# Designing a nanobody against a Rieske domain-containing protein

The target is a Rieske domain-containing protein from Porphyromonas sp. COT-239 OH1446.

Target sequence: MPVHYELHLADPRFRPLSTPGGVVLITQAETSIDALGLGGLIVVRSPLEADRFFAYDLACPLERSREHRLHLDELEAVCETCHSHFDLLSGHGAPLSGPAESPLGRYRALYDRDRGVVSIRP

Starting nanobody, numbered sequentially along the chain: QVQLVESGGGLVQAGGSLRLSCTASGRTNSFPLMAWFRQAPGKERDRVSAISWNHGGTWYHDSVKGRFTISRDNAKNTVYLQMNSLKPEDTAVYYCAALGLLPNQALLPTFYWGQGTQVTVSS

In silico complex, binder last:
């Protein structure tokens, strides 16, 4: 899926990413070059690896549509339609329970510490 | 209040083994992830290994992969770290950690920490 987004960690919307295991959702394009995959973006600060972030597609990998966006439940992504649960903390987006057998769509999260920016790319 | 109590540390010769245990007690929080960290003298605390509480998926720092095994016993609220083929570089205070959410901080997880257990590996 096409993905292009620049996440500025100083933005108050992204304060959860200042903590290990913190998660944010991005569903609104802000610039003409922004692309947010199929359902939007899930961005996670790794709980275990300093200065590492993970990025996933917000669309359920089983339902594969914008009408079936995942929501957060206690650090898991959950589909309200098929009731699948997905891991966010390992960087793999693995299915934990429910009918989905494929992991979340994954994207590269490239951290530029000097600029305080996480670049999300395919 | 959540409490994490480590045990199993000690002095061991290089090449030896130790098994660390961490029992969680207290109320109200779920812990989707439990982990071991270690802090050597003069260094910052660093991650060693972690386990997903719900499905048992594991993670290991490259420096311990193949030598250390993390496991859990959900009935005892306990996580273990089996440390084999120990090296002097493994000498550190080992801390049990649990990642969880306070009821009023749904998207701001925090680590809860134990007091630590000393592991010393002699050459």
């Amino acid at each position: 899926m096409p993905v292009h987004y620049e996440l500025h960690l100083a933005d108050p919307r992204f304060r959860p990413l200042s903590t290990p295991g913190g998660v944010v959702l991005i569903t609104q394009a802000e610039t003409s070059i922004d692309a947010l995959g199929l359902g939007g973006l899930i961005v996670v600060r790794s709980p275990l690896e300093a200065d590492r972030f993970f990025a996933y597609d917000l669309a359920c990998p089983l339902e594969r549509s914008r009408e079936h966006r995942l929501h957060l439940d206690e650090l898991e992504a959950v589909c309200e339609t098929c009731h699948s649960h997905f891991d966010l903390l390992s960087g793999h987006g693995a299915p934990l329970s429910g009918p989905a057998e494929s992991p979340l769509g994954r994207y590269r999260a490239l951290y530029d510490r000097d600029r305080g920016v996480v670049s999300i790319r395919p | 209040q959540v409490q994490l109590v480590e045990s199993g540390g000690g002095l061991v010769q290089a090449g030896g083994s130790l098994r660390l245990s961490c029992t969680a007690s207290g109320r109200t929080n779920s812990f989707p992830l439990m982990a071991w960290f270690r802090q050597a003298p003069g260094k910052e605390r660093d991650r060693v290994s972690a386990i997903s509480w719900n499905h048992g998926g594991t993670w290991y720092h490259d420096s311990v992969k193949g030598r250390f095994t993390i496991s859990r016993d959900n009935a005892k609220n306990t996580v273990y770290l089996q440390m084999n083929s120990l090296k002097p570089e493994d000498t550190a205070v080992y801390y049990c950690a649990a990642l969880g959410l306070l009821p009023n901080q749904a998207l701001l997880p925090t680590f809860y920490w134990g007091q630590g257990t000393q592991v010393t590996v002699s050459s």

All structures and binding changes described here are computed predictions, not experimental observations.

## Round 1: L108E

Is the L108E variant predicted to bind more strongly than the starting design, our first template?

Result: No, the two are about equivalent. In the binder's CDR3, Leu108 rests against target Pro16. Glu108 keeps that contact and forms a salt bridge to target Arg15, while binder Leu107 picks up target Pro16 and Val23. The cost of stripping water from the charges may cancel these gains. The template stays.

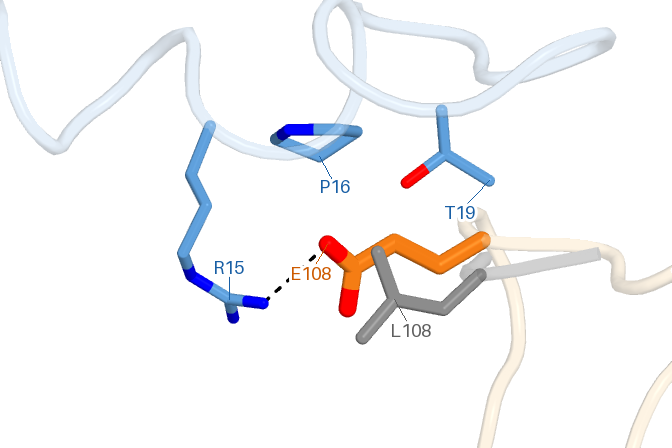
L108E near target Arg15, Pro16 and Thr19, with the old side chain gray, the new one orange and target residues blue. Each close-up shows one of several predicted models, with close polar atoms joined by dashes; some don't hold up in repeat predictions, and the text doesn't count them.

## Round 2: L107T/L108K

Is L107T/L108K tolerated without loss of predicted affinity?

Result: No, modelled affinity falls. These CDR3 leucines lie against target Leu72 and Pro16, respectively. Their replacements only graze the target, Thr107 at Pro16 and Lys108 at Thr19, and binder Phe111 leaves target Pro47. Thinner packing probably explains the loss, though neither change can be singled out.

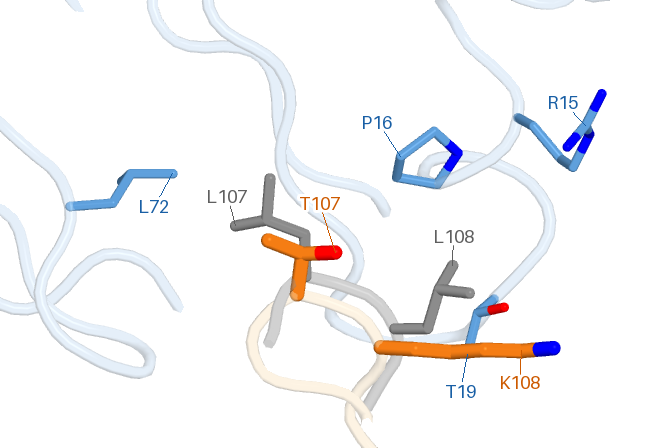
L107T/L108K with target Arg15, Pro16, Thr19 and Leu72.

## Round 3: L101I/F111H

If the L101I/F111H variant were made, would it be expected to lose grip on the target?

Result: Yes, its predicted grip loosens greatly. In the template's CDR3, Leu101 meets target Glu74 and Leu75, and Phe111 covers target Pro20 and Pro47. The variant cannot be placed reliably on the target. Either isoleucine's different branching or histidine's polarity could disturb this largely nonpolar packing.

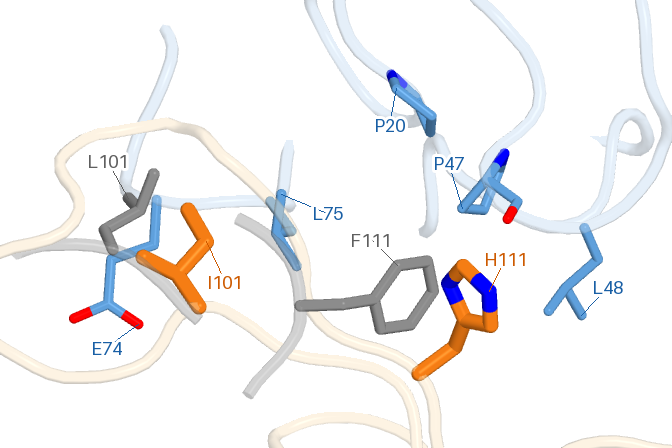
L101I/F111H with target Pro20, Pro47, Glu74 and Leu75.

## Round 4: L108K/P109L

How does L108K/P109L affect the binder's modelled recognition of the target?

Result: Predicted recognition suffers badly. Binder Pro109 sits against target Gly21, Gly22 and Leu75. Leu109 gives up Gly22 but adds a backbone hydrogen bond to target Thr19. Lys108 loses leucine's contact with target Pro16 and merely brushes Thr19. Both variants carrying this lysine fall behind, which raises suspicion without isolating it.

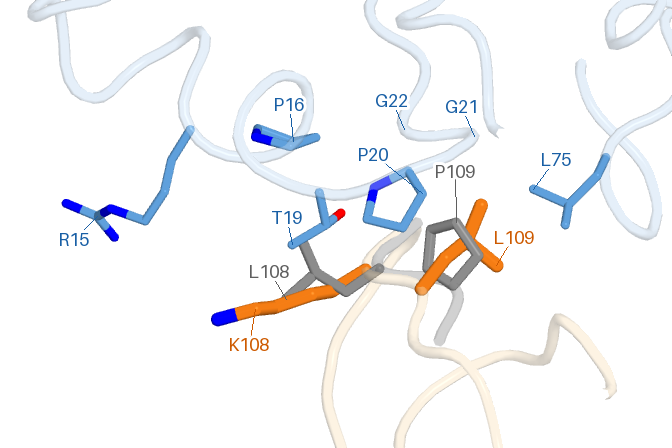
L108K/P109L with target Arg15, Pro16, Thr19, Gly21 and Leu75.

## Round 5: L108P

If you tried L108P, what outcome for binding would you anticipate?

Result: The prediction is a decline. Pro108 retains target Pro16 and adds Thr19, but binder Leu101 loses target Leu75. Proline restricts the backbone, so it may bend CDR3 unfavorably. The starting design remains the template.

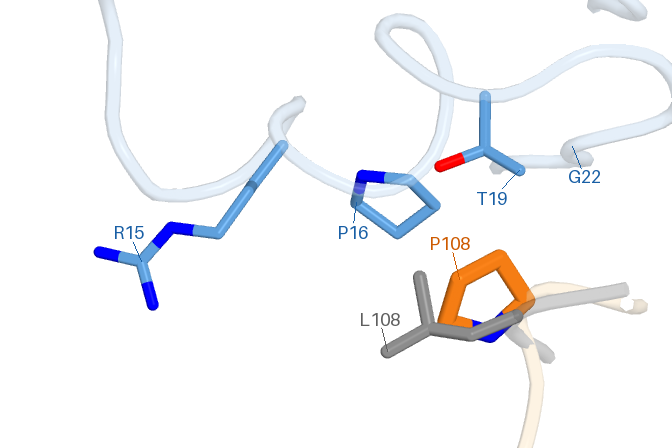
L108P with target Arg15, Pro16, Thr19 and Gly22.

## Round 6: L107T/P109L

Is the L107T/P109L variant a stronger predicted binder than the template?

Result: Yes, it is modelled as stronger and becomes the template. Binder position 107 trades target Leu72 for Pro16. Leu109 lies against target Pro20, Gly21 and Leu75, and its backbone hydrogen-bonds to Thr19. Unlike proline, leucine has a backbone NH to donate, which may help.

Elsewhere, binder His55 gains a hydrogen bond to target Glu76, binder Leu99 shifts from target Pro47 to Pro20, and binder Leu101 releases target Glu74 and Leu75. The credit belongs to the pair, since neither change is tested alone.

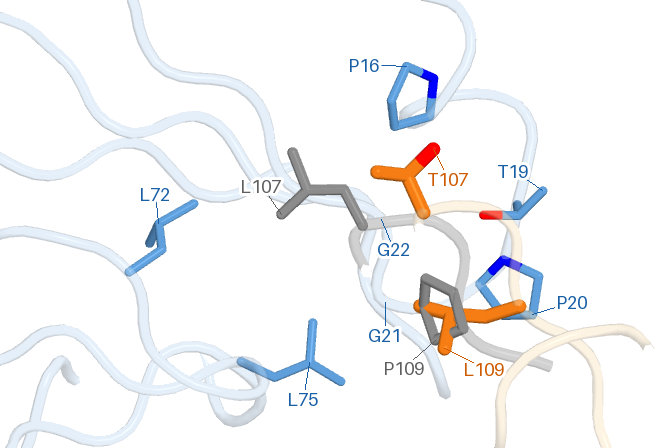
L107T/P109L with target Pro16, Thr19, Pro20, Gly21, Leu72 and Leu75.

## Round 7: L108K

Can the new template take L108K without losing predicted affinity?

Result: No, computed affinity drops sharply. Binder Leu108 now rests on target Arg15 and Thr19, and with lysine there no dependable binding arrangement emerges. Repulsion from Arg15 is a plausible cause, consistent with both earlier lysine variants and the tolerance of glutamate.

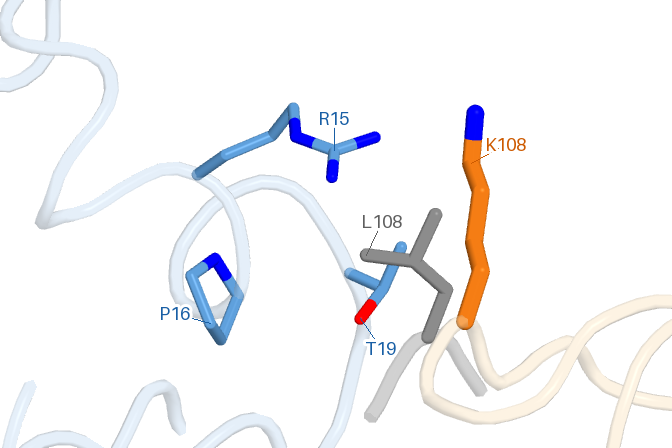
L108K with target Arg15, Pro16 and Thr19.

## Round 8: P32V/H55Q

Would a P32V/H55Q variant be expected to lose its hold on the target?

Result: Yes, the modelled hold is far looser. Binder Pro32 in CDR1 touches target Leu75, while His55 in CDR2 hydrogen-bonds to target Glu76 and leans on Leu96. The variant's position on the target is uncertain. Both changes remove a ring from the interface, and either could be responsible.

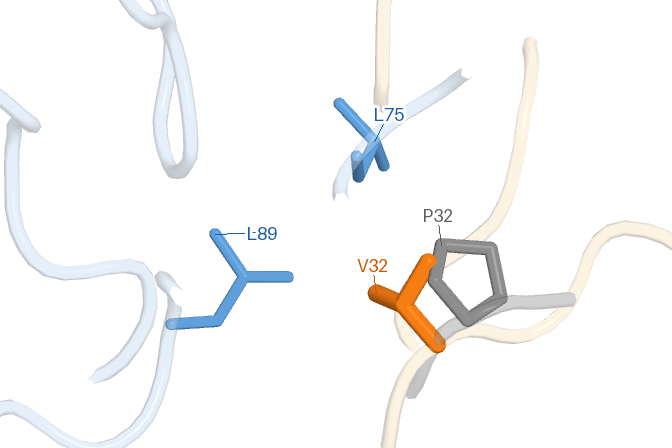
P32V with target Leu75 and Leu89.

## Round 9: P32Y

What does P32Y do to predicted recognition of the target?

Result: Recognition improves in the model. Tyr32 keeps proline's contact with target Leu75 and also reaches Glu74, although neighboring binder Leu33 eases off target Pro47. A broad ring with a polar tip plausibly suits this mixed nonpolar and acidic patch. P32Y joins the template.

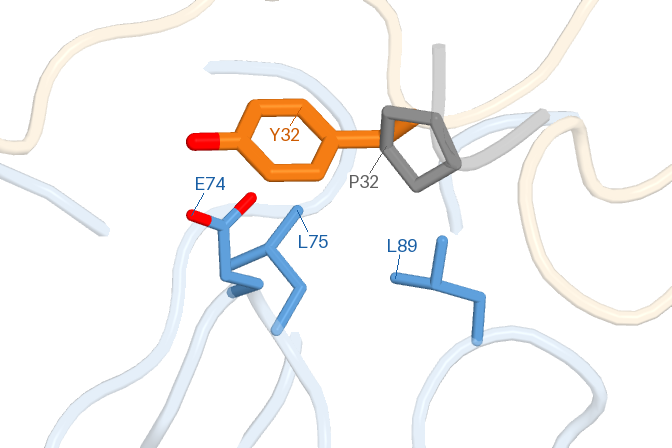
P32Y with target Glu74, Leu75 and Leu89.

## Round 10: F111L

What would you anticipate for binding with F111L?

Result: Binding is predicted to decline. Binder Phe111 lies against target Pro20 and Pro47, which the smaller leucine scarcely reaches, and binder Thr107 loses target Pro16. New contacts from framework Phe37 and Arg47, to target Leu48 and Glu49 respectively, do not compensate. Aromatic faces stack well on prolines, so hydrophobicity alone seems insufficient here.

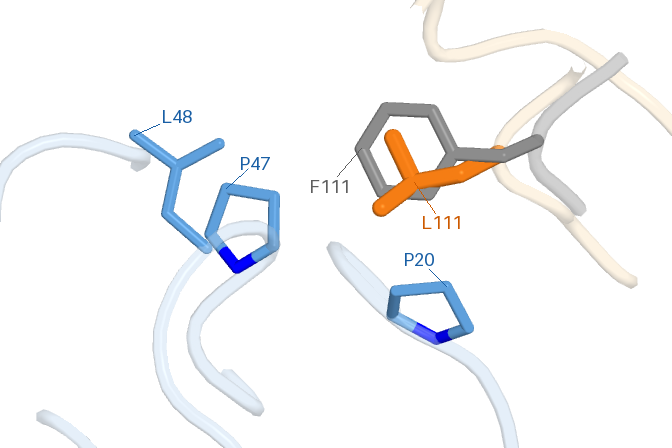
F111L with target Pro20, Pro47 and Leu48.

## Round 11: N54E

Is the N54E variant predicted to bind more strongly than the template?

Result: No, it is modelled as much weaker. Asn54 in the binder's CDR2 has no consistent target contact, yet glutamate leaves the complex without a reliable structure. Lost contacts cannot explain this, but repulsion from nearby target Glu74 might.

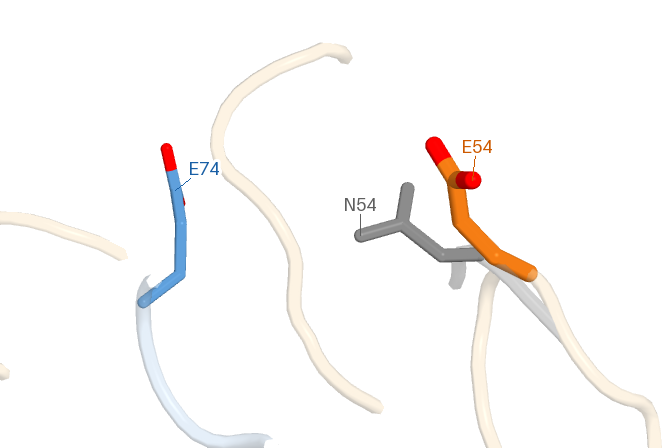
N54E with target Glu74.

## Round 12: L33Y

Is L33Y tolerated with predicted affinity intact?

Result: No, much of the computed affinity is lost. Binder Leu33 in CDR1 only lightly touches target Pro47 and Leu48, and the tyrosine variant finds no convincing fit. The ring may be too bulky: a light contact need not mean spare room.

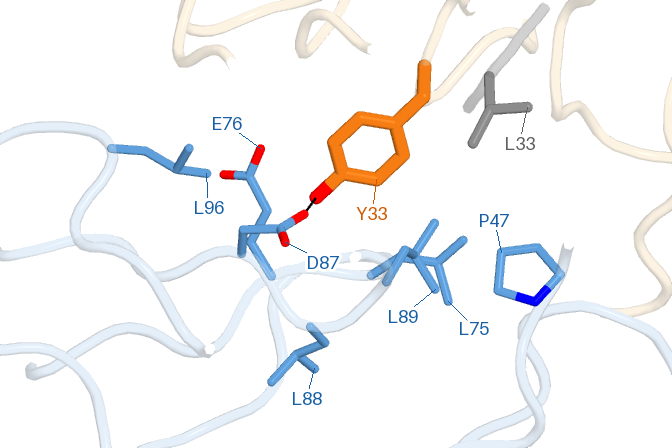
L33Y with target Pro47, Leu75, Glu76, Asp87 and Leu89.

## Round 13: L108M

If L108M were made, would its predicted grip slacken?

Result: Yes, the modelled grip loosens markedly. Like leucine, Met108 lies against target Arg15 and Thr19. Binder Thr107 loses target Pro16, while binder Arg47 gains target Glu49. These small differences do not account for so large a drop.

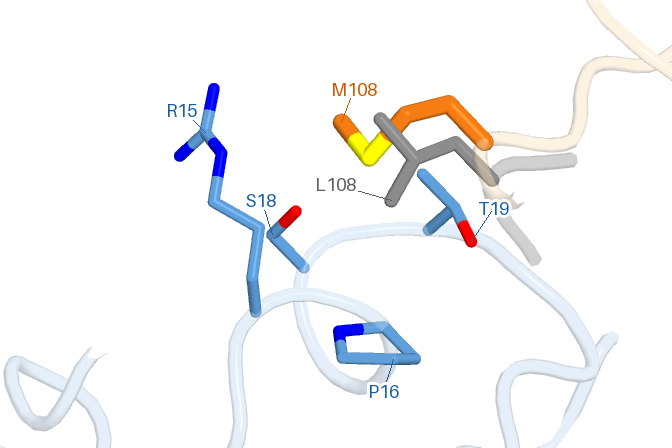
L108M with target Arg15, Pro16, Ser18 and Thr19.

## Round 14: S52Y/H55V

How does S52Y/H55V affect recognition in the model?

Result: Predicted recognition suffers greatly. In CDR2, Ser52 has no lasting target contact, whereas Tyr52 meets target Leu48, Leu89 and Ser90 and hydrogen-bonds to Leu89's backbone. Val55 keeps histidine's contact with target Leu96 and adds Asp87. The binder's CDR1 gains contacts too.

However, binder Thr107 and Leu108 let go of target Arg15, Pro16 and Thr19. The pair may tilt the binder toward one side of the site at the expense of CDR3. The template stays.

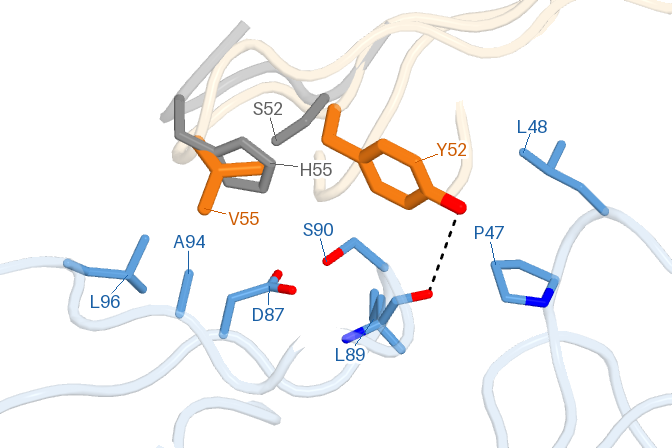
S52Y/H55V with target Leu48, Asp87, Leu89, Ser90 and Leu96, the old binder laid onto the new pose.

## Round 15: W53V/G57V

If you tried W53V/G57V, what would you expect for binding?

Result: The prediction is an improvement. In CDR2, neither Trp53 nor Val53 touches the target consistently. Gly57 does not either, but Val57 settles against target Asp87 and Leu96. Binder Leu33 firms up on target Pro47 and Leu48, and binder His55 adds target His85, while binder Leu109 loses target Leu75.

Valine plausibly fills a space that glycine leaves empty, though removing the tryptophan could also matter. Both changes enter the template.

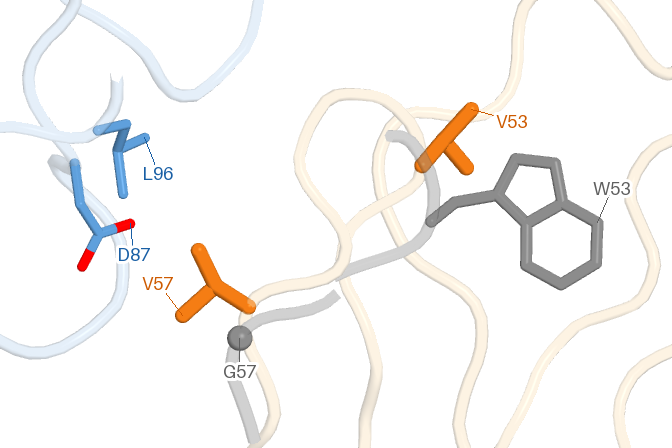
W53V/G57V with target Asp87 and Leu96.

## Round 16: S52Y/A106S

Is the S52Y/A106S variant a stronger predicted binder than the template?

Result: No, it is modelled as far weaker. Binder position 106 in CDR3 stays without a steady contact. Tyr52 reaches target Leu89, but binder His55 loses target His85 and its hydrogen bond to Ser97, and binder Val57 loses target Asp87. Tyrosine may crowd CDR2, which would fit round 14 too, although it is never tested alone.

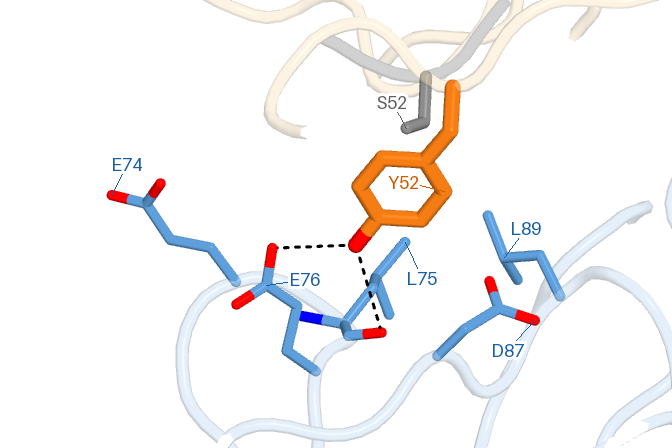
S52Y with target Glu74, Leu75, Glu76, Asp87 and Leu89.

## What this target wants from a binder

The best design comes from round 15 and carries P32Y/W53V/G57V/L107T/P109L. Its predicted binding is far better than the start's, with a confidently modelled interface.

Final sequence: QVQLVESGGGLVQAGGSLRLSCTASGRTNSFYLMAWFRQAPGKERDRVSAISVNHGVTWYHDSVKGRFTISRDNAKNTVYLQMNSLKPEDTAVYYCAALGLLPNQATLLTFYWGQGTQVTVSS

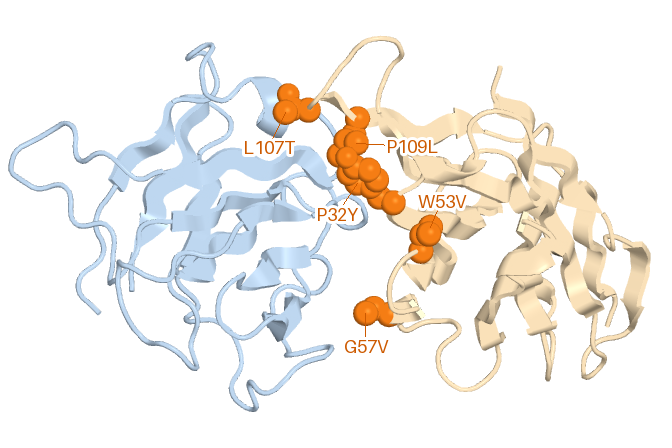
The final complex, target pale blue and binder pale orange, with side chains that differ from the start as orange spheres.

In CDR3, the predictions favor aromatic Phe111, alongside Leu99, against target Pro20 and Pro47. They also favor Leu108 against target Arg15 and Thr19, flanked by the Thr107/Leu109 pair, which covers target Pro16, Pro20 and Gly21 and makes a backbone hydrogen bond to Thr19.

In CDR1, they favor aromatic Tyr32 over target Glu74 and Leu75, and aliphatic Leu33 against target Pro47, Leu48 and Leu89. Binder Ala50 and Trp59 also surround target Leu48, whose backbone hydrogen-bonds to framework Arg47.

In CDR2, the favored design has hydrogen-bonding side chains: Asn54 for target Glu74, and His55 for target Glu76 and Ser97. Compact Val57, introduced with Val53, covers target Asp87 and Leu96.

On the binder, the predictions argue against lysine, proline or methionine at 108, leucine at 111, glutamate at 54, and tyrosine at 33 and probably 52. New contacts do not guarantee better predicted binding, especially when established ones are lost.